# Mutations in a nanobody against a cyanobacterial NIL domain-containing protein

Target, a NIL domain-containing protein from Cyanophyceae (possibly a single domain of it): MSSDTATTELRIRLCIPEPRRNEPIIYTLITEYQLQVNIAAATMGANGIGEGWFDLSLAGPSERIEEAIAYLRTNGLEVWTESEPTDW

Starting nanobody, numbered sequentially along the chain rather than by an antibody scheme: QVQLVESGGGLVQPGGRLRLSCAASGFTSPPYLMQWYRQSPGTERELVAAIIIGNGKTDYGDSVKGRFTISRDNAKTTVYLEMNSLKPEDTATYYCSALHNLRFYWGRGTQVTVSS

Predicted starting complex, target first:
């Protein structure tokens, strides 16, 4: 049996650049990948100018979470997880 | 135990070609996604290319589309980046990354320098 039917949770940090802030990125995670998404923290520039940073908790089957991360990464969005270095 | 080892970087003239390799070892099963990122000093890392290992689907950063090609070997343990028509702005450290069991793994990087 596959572990992809078990629900797991992953924290990610997502950057949404200013030109893309009208795109329904979080909606896509919920609707296309059927994930529960909690916004644990968000940081925006002064007066909404500049990029937004979002600490998201993604909950669902591991395969769906991996598909969602691949979606973000293959669509030019900056995403980090706790297992990644913050600098090189 | 898990390792990603990049190779193939070097110095090349504009218009030149390079092929980067990333050898993955220590994984219990093939990673879901493997990627190439690059970073120049003082800048943020930039996605170059990505491949979904299981089905071979690829994607590319806009600045390299049409010039770079990501591929995988049959054993699904090595990915390649074929870089053609290199430009000075392609100068960067190139990092291999893999997604496996919800964890991202990163290599130490390989330097590519395109001198004008």
């Amino acid at each position: 049996m596959s572990s992809d039917t078990a629900t797991t949770e992953l924290r990610i940090r997502l950057c949404i650049p200013e030109p893309r802030r009208n795109e329904p990125i979080i909606y896509t995670l919920i609707t296309e990948y059927q994930l529960q998404v909690n916004i644990a923290a968000a940081t925006m520039g002064a007066n909404g100018i500049g990029e937004g940073w979002f600490d998201l908790s993604l909950a669902g089957p591991s395969e769906r979470i991996e598909e969602a991360i691949a979606y973000l990464r293959t669509n030019g969005l900056e995403v980090w997880t706790e297992s990644e270095p913050t600098d090189w | 135990q898990v390792q990603l080892v990049e190779s193939g970087g070097g110095l090349v003239q504009p218009g030149g070609r390079l092929r980067l390799s990333c050898a993955a070892s220590g994984f219990t099963s093939p990673p879901y996604l493997m990627q190439w990122y690059r970073q120049s000093p003082g800048t943020e890392r930039e996605l170059v290319a990505a491949i979904i290992i299981g089905n071979g689907k690829t994607d590319y950063g806009d600045s390299v589309k049409g010039r770079f090609t990501i591929s995988r070997d049959n054993a699904k343990t090595t990915v390649y980046l074929e870089m053609n028509s290199l430009k000075p702005e392609d100068t960067a450290t190139y990092y291999c990354s893999a997604l496996h069991n919800l964890r991202f793994y990163w290599g130490r990087g390989t330097q590519v320098t395109v001198s004008s």

All structures and effects on binding below are a prediction model's presumably reasonable estimates, not measurements.

1. L33E changed a CDR1 leucine of the nanobody that packed against A70, on a helix of the target. Predicted binding was reduced relative to the starting design, which remained the baseline. The variant had no reliable binding pose, so its contacts could not be read. A likely cause was the cost of placing a charged group against the small, nonpolar side chain of the target's alanine.

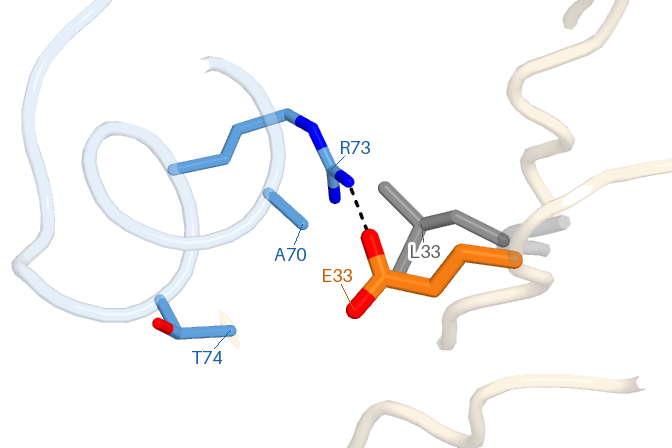
L33E near target A70, R73 and T74, with the old side chain in gray, the new one in orange and target residues in blue. Each close-up shows one of several predicted models, with close polar atoms joined by dashes; the text goes by what most predictions agree on, which may be fewer bonds.

2. L102Q replaced a CDR3 leucine that lay against target T8, S62, I65 and E66, and whose backbone hydrogen-bonded to E66. The variant ranked lower and was dropped. Its position on the target became uncertain. Glutamine has the same backbone groups as leucine, so the loss probably came from the side chain: a polar amide would fit poorly where leucine had covered the target's hydrophobic I65.

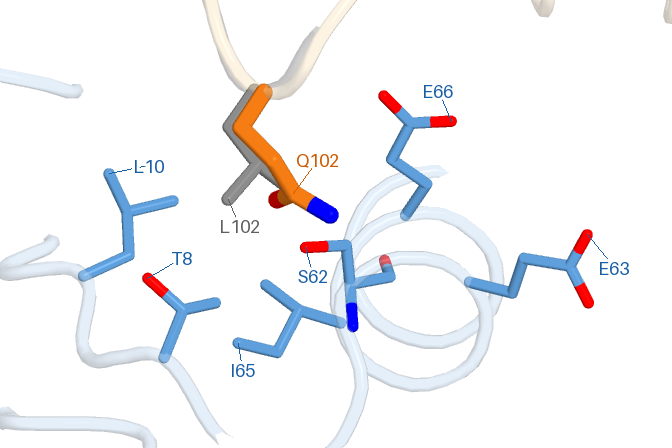
L102Q laid onto the earlier design's pose, with target T8, L10, S62, E63, I65 and E66.

3. F104Y added a hydroxyl to a CDR3 phenylalanine that rested on target R73, T81 and E84. The predicted effect was negative, and the baseline was kept. No dependable pose emerged. The longer aromatic side chain may have been harder to accommodate among these polar and charged residues, although there were no contacts to confirm this.

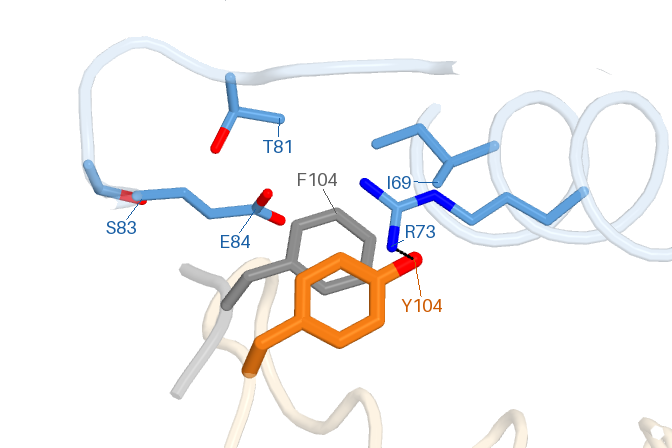
F104Y with target I69, R73, T81, S83 and E84.

4. L33T put threonine in place of the CDR1 leucine that touched target A70. This variant ranked lower than the baseline and was set aside. As with glutamate, the binding arrangement was poorly defined. Threonine is shorter than leucine but branches next to the backbone and carries a hydroxyl, so it may still have crowded the target helix or buried a polar group without a partner.

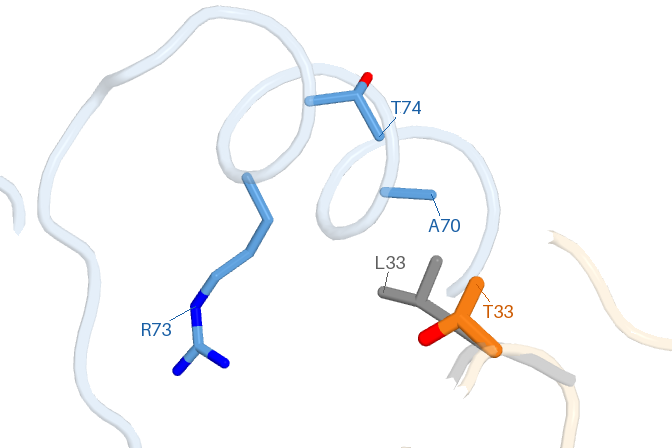
L33T laid onto the earlier design's pose, with target A70, R73 and T74.

5. G54S gave a small side chain to a CDR2 glycine that had no consistent contact with the target. Predicted binding was essentially unchanged, and the starting design stayed as the baseline. The serine did not engage the target either, which suggested that this part of the loop lay outside the interface.

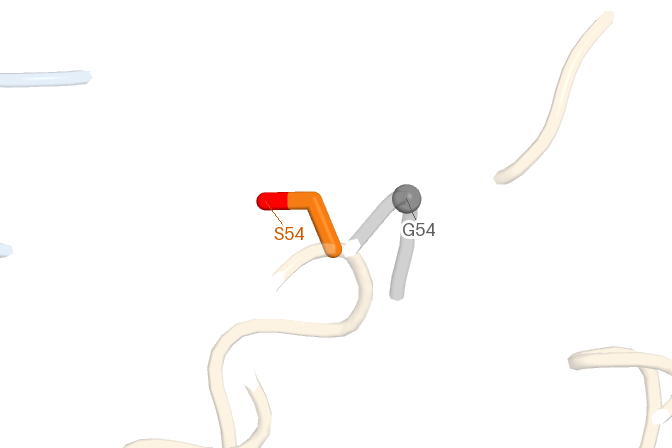
G54S, with no target residue close enough to be drawn.

6. F104E exchanged the CDR3 phenylalanine next to target R73, T81 and E84 for an acidic residue. Predicted binding improved, and the variant became the baseline. The glutamate formed a salt bridge with R73 and kept the contact with T81, while the nanobody's framework residue Y37 began to pack on target W80. Pairing with the arginine's positive charge was apparently worth more than covering it with a ring. Together with F104Y, this showed that a chemically conservative mutation can fare worse than a drastic one.

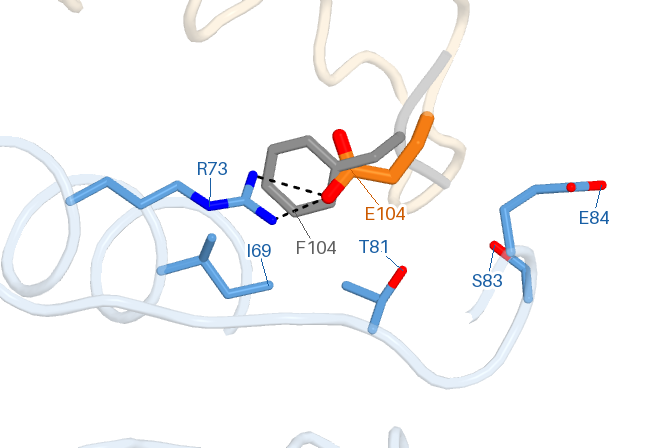
F104E with target I69, R73, T81, S83 and E84.

7. Y32K altered a CDR1 tyrosine that lay across E66, E67 and A70 of the target helix. The variant ranked higher, so the mutation joined F104E in the baseline. Lysine kept those contacts and added a salt bridge to target E63. This stretch of helix presents a cluster of glutamates, and lysine probably suited it because its hydrocarbon stem could lie along the surface while its charged tip reached a carboxylate.

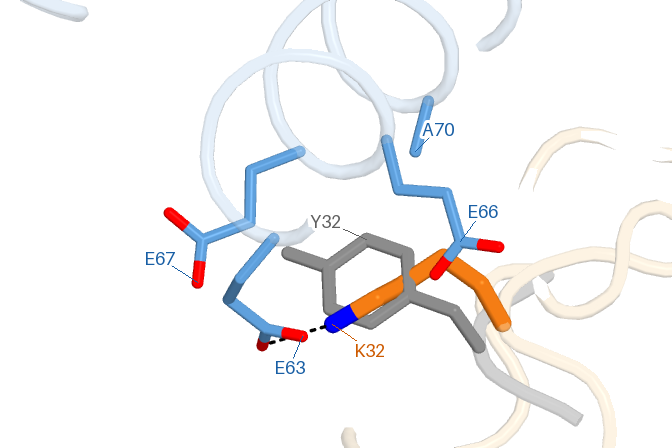
Y32K with target E63, E66, E67 and A70.

8. Y105S removed the ring from a CDR3 tyrosine that only grazed target T86. There was no clear change in predicted binding, and the mutation was not kept. Serine made no lasting contact with the target. The tyrosine's marginal contact had presumably contributed little despite the size of its side chain.

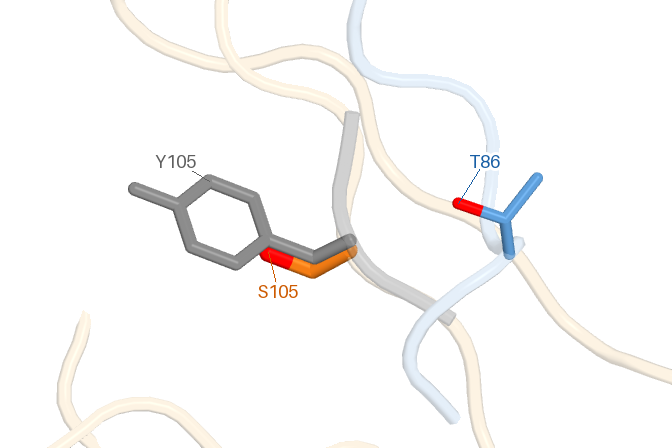
Y105S with target T86.

9. R103Y replaced a CDR3 arginine that lightly brushed S83, in a loop of the target. The variant ranked about level with the baseline, which stayed in place. Tyrosine packed more fully against S83, but a small polar residue offers a ring little surface to bury. That may be why the closer contact brought no predicted gain.

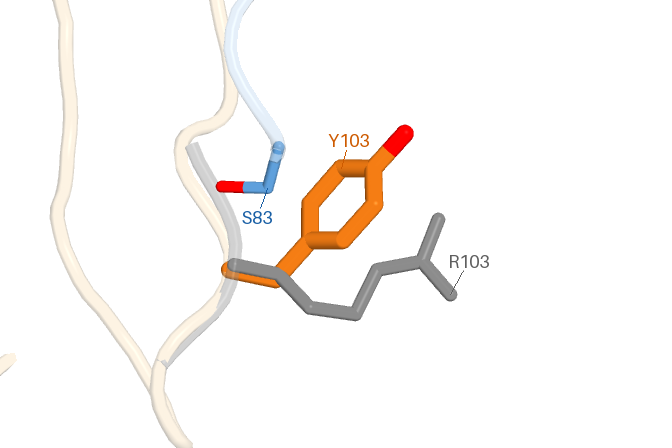
R103Y with target S83.

10. K57W put a large aromatic residue in place of a CDR2 lysine that rested against T74, at the end of the target helix. Predicted binding was sharply reduced, and the lysine was retained. The variant could not be placed on the target with confidence. The rigid indole may have been too bulky for a spot that a slender, flexible side chain could fit, and the mutation also removed a positive charge facing a largely acidic target.

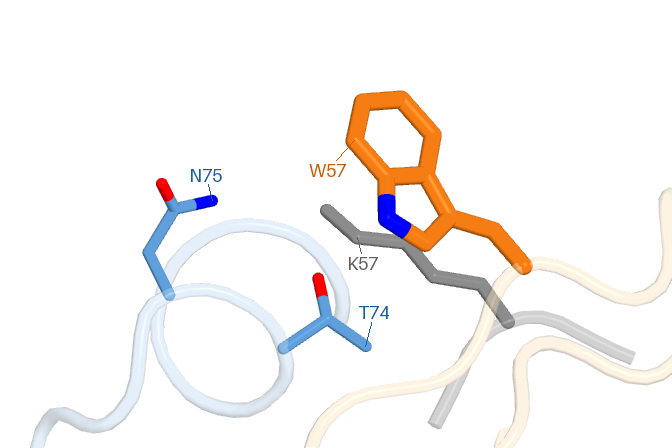
K57W with target T74 and N75.

11. D59H changed a CDR2 aspartate that, in the baseline, touched target T74 and hydrogen-bonded to the backbone of G76. The predicted effect was neutral, so aspartate stayed. Histidine packed against T74 and G76 but lacked the hydrogen bond. Either the new packing made up for the lost bond, or neither interaction mattered much at this edge of the site.

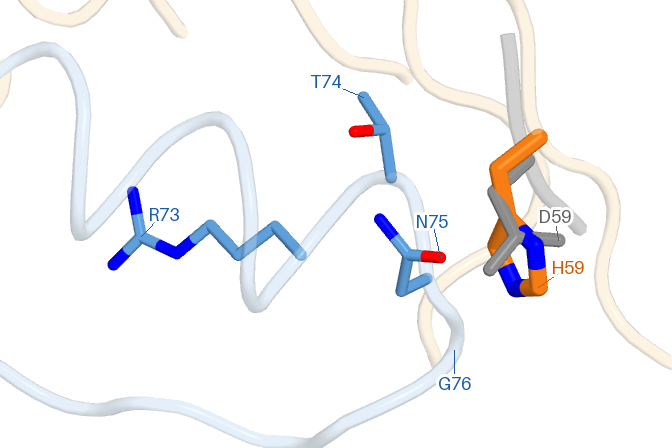
D59H with target R73, T74, N75 and G76.

12. L102Q was applied again, now to the baseline carrying Y32K + F104E. The CDR3 leucine still contacted target T8, S62, I65 and E66, with its backbone bonded to E66. The variant ranked far lower and was discarded. Once more it had no well-defined pose. The salt bridges added elsewhere did not make up for the mutation, which strengthened the inference that nonpolar packing here anchored CDR3.

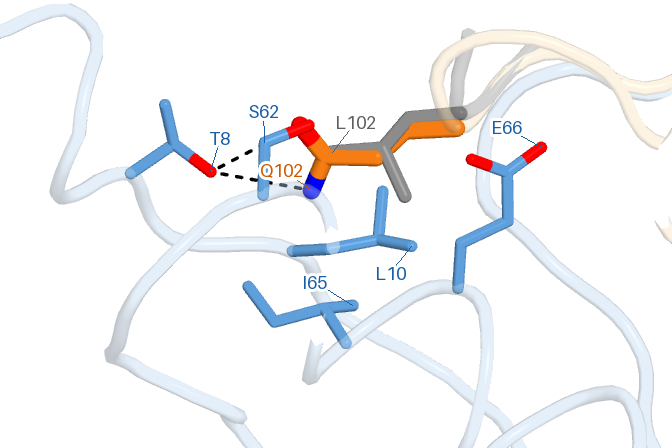
L102Q with target T8, L10, S62, I65 and E66.

13. H100T replaced a CDR3 histidine that made only glancing contact with target E66. The predicted effect was strongly negative, and the baseline was unchanged. Threonine touched E66 just as lightly, so the contacts did not explain the drop. One possibility was that histidine helped shape the loop that positioned the nanobody's L99, N101 and L102 against the target.

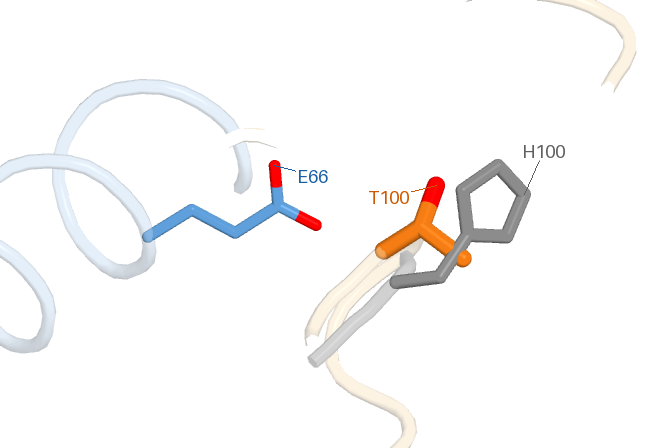
H100T with target E66.

14. L33G removed the side chain of the CDR1 leucine, which in this baseline packed on target A70 and R73. Predicted binding improved greatly, and Y32K + L33G + F104E became the baseline. Glycine itself hardly touched A70, but other nanobody residues gained contacts: K32 packed on target E63, A50 packed on R73, and K57 hydrogen-bonded to the backbone of T74. The leucine had probably acted as a spacer, and removing it let the surrounding surface settle against the helix. Glutamate and threonine would not have cleared that space as fully, though both were tested on the starting design and were not an exact comparison.

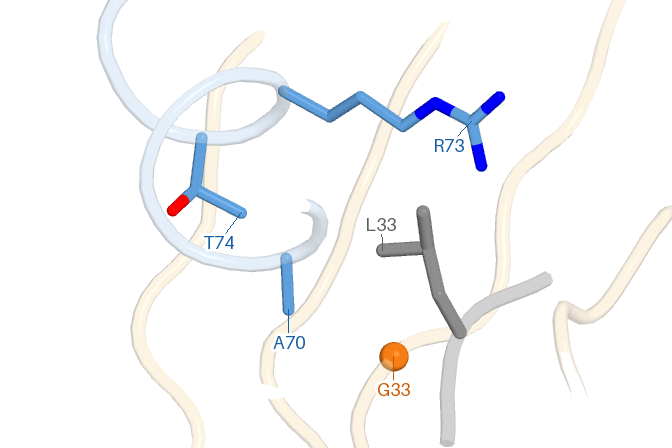
L33G with target A70, R73 and T74.

15. N101G stripped the side chain from a CDR3 asparagine whose backbone hydrogen-bonded to target E66. The variant ranked about the same as the baseline and was not adopted. Glycine preserved the hydrogen bond. Because the interaction ran through the main chain, the asparagine's amide appeared to be dispensable.

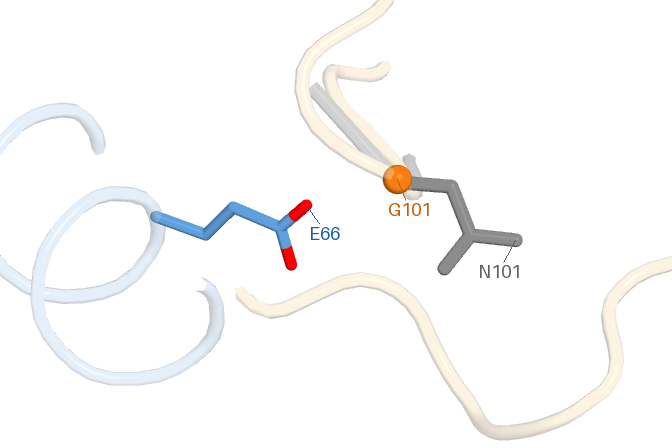
N101G with target E66.

16. E104Y returned an aromatic residue to the CDR3 position where glutamate formed a salt bridge with target R73 and lay against the like-charged E84. Predicted binding fell steeply, so glutamate was kept. Tyrosine hydrogen-bonded to R73, packed on R73, S83 and E84, and made a backbone hydrogen bond to S83. Elsewhere, the nanobody's A50 shifted from target R73 to T74, its Y37 lost contact with W80, and its K57 lost the bond to the T74 backbone. The new local contacts apparently could not offset the loss of the charge pair and the wider disturbance, in line with the earlier result for F104Y.

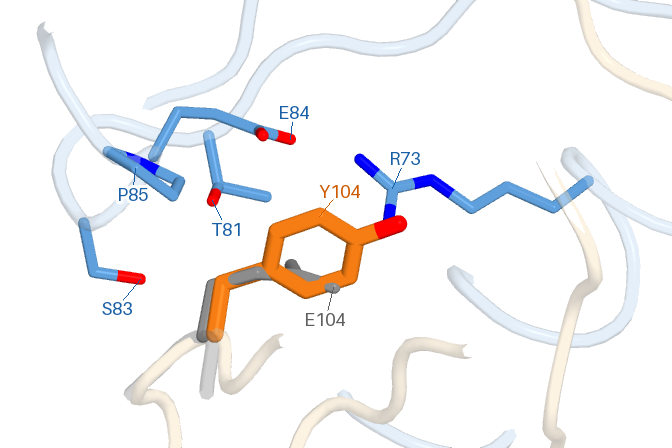
E104Y with target R73, T81, S83, E84 and P85.

17. N101D introduced a negative charge at the CDR3 asparagine that bonded to target E66 through its backbone. Predicted binding stayed about where it was, and asparagine remained in the baseline. The hydrogen bond survived, the aspartate sat near the like charge of E66, and the nanobody's L99 gained contact with target L10. Any repulsion seemed small or compensated. As with glycine, the main chain appeared to matter more than the side chain.

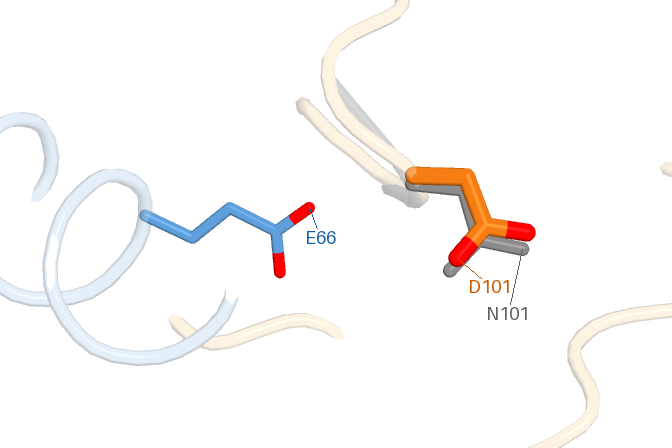
N101D with target E66.

18. R103H substituted histidine for the CDR3 arginine that skimmed target S83. The predicted effect was negligible, and the mutation was not carried forward. Histidine had no persistent target contact, and the neighboring L102 of the nanobody lost its contact with target T8. With arginine, tyrosine and histidine all ranking alike, position 103 appeared peripheral.

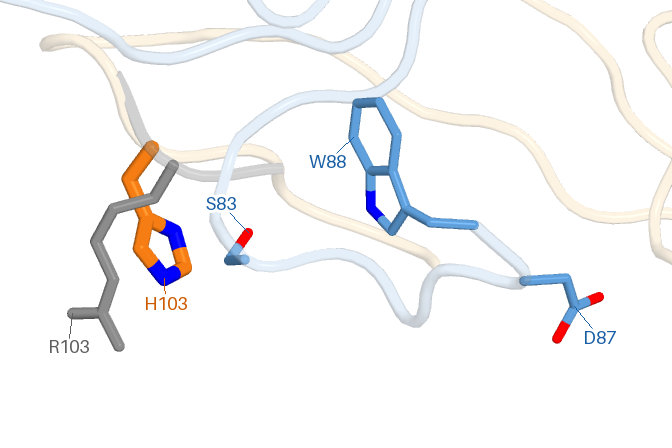
R103H with target S83, D87 and W88.

The best design was Y32K + L33G + F104E, which ranked far higher than the starting nanobody and had a confidently predicted interface.

Final sequence: QVQLVESGGGLVQPGGRLRLSCAASGFTSPPKGMQWYRQSPGTERELVAAIIIGNGKTDYGDSVKGRFTISRDNAKTTVYLEMNSLKPEDTATYYCSALHNLREYWGRGTQVTVSS

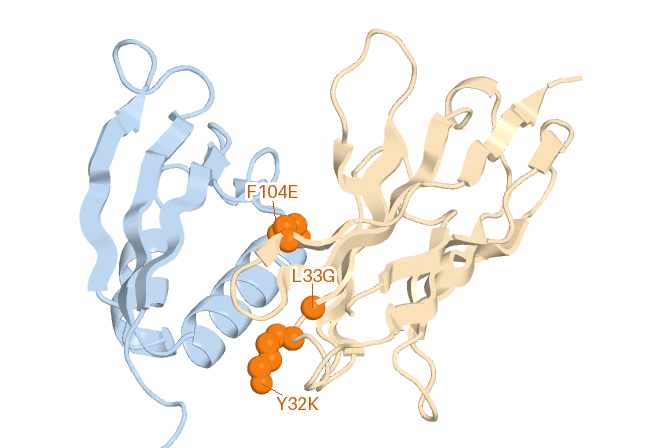
The final complex, with the target in pale blue, the nanobody in pale orange and the side chains that differ from the start as orange spheres.

The predictions favored a binder that lay close along the target helix from S62 to T74 and matched its charges. A lysine at nanobody position 32 suited the acidic end, forming salt bridges with target E63 and E67 in the final model. A glutamate at 104 suited target R73, even with the target's E84 nearby. Between these charged sites, glycine was favored at 33, probably because it left room for the helix around A70.

Nonpolar packing centered on the nanobody's L102, which covered target T8, L10, S62, I65 and E66, while the backbones of N101 and L102 hydrogen-bonded to E66. At the other end of the helix, the nanobody's K57 bonded to the backbone of target T74. Further support came from residues that were never mutated: L99 on target E66 and I69, Q35 and A50 on R73, I52 on A70 and T74, and framework Y37, R45 and W106 on W80.

The predictions argued against glutamate, threonine or leucine at nanobody position 33, an aromatic ring at 104, polar glutamine at 102 and bulky tryptophan at 57. They also favored keeping H100 over threonine, although its contacts did not show why. Positions 54, 59, 101, 103 and 105 tolerated the mutations tried, but none of those mutations improved predicted binding.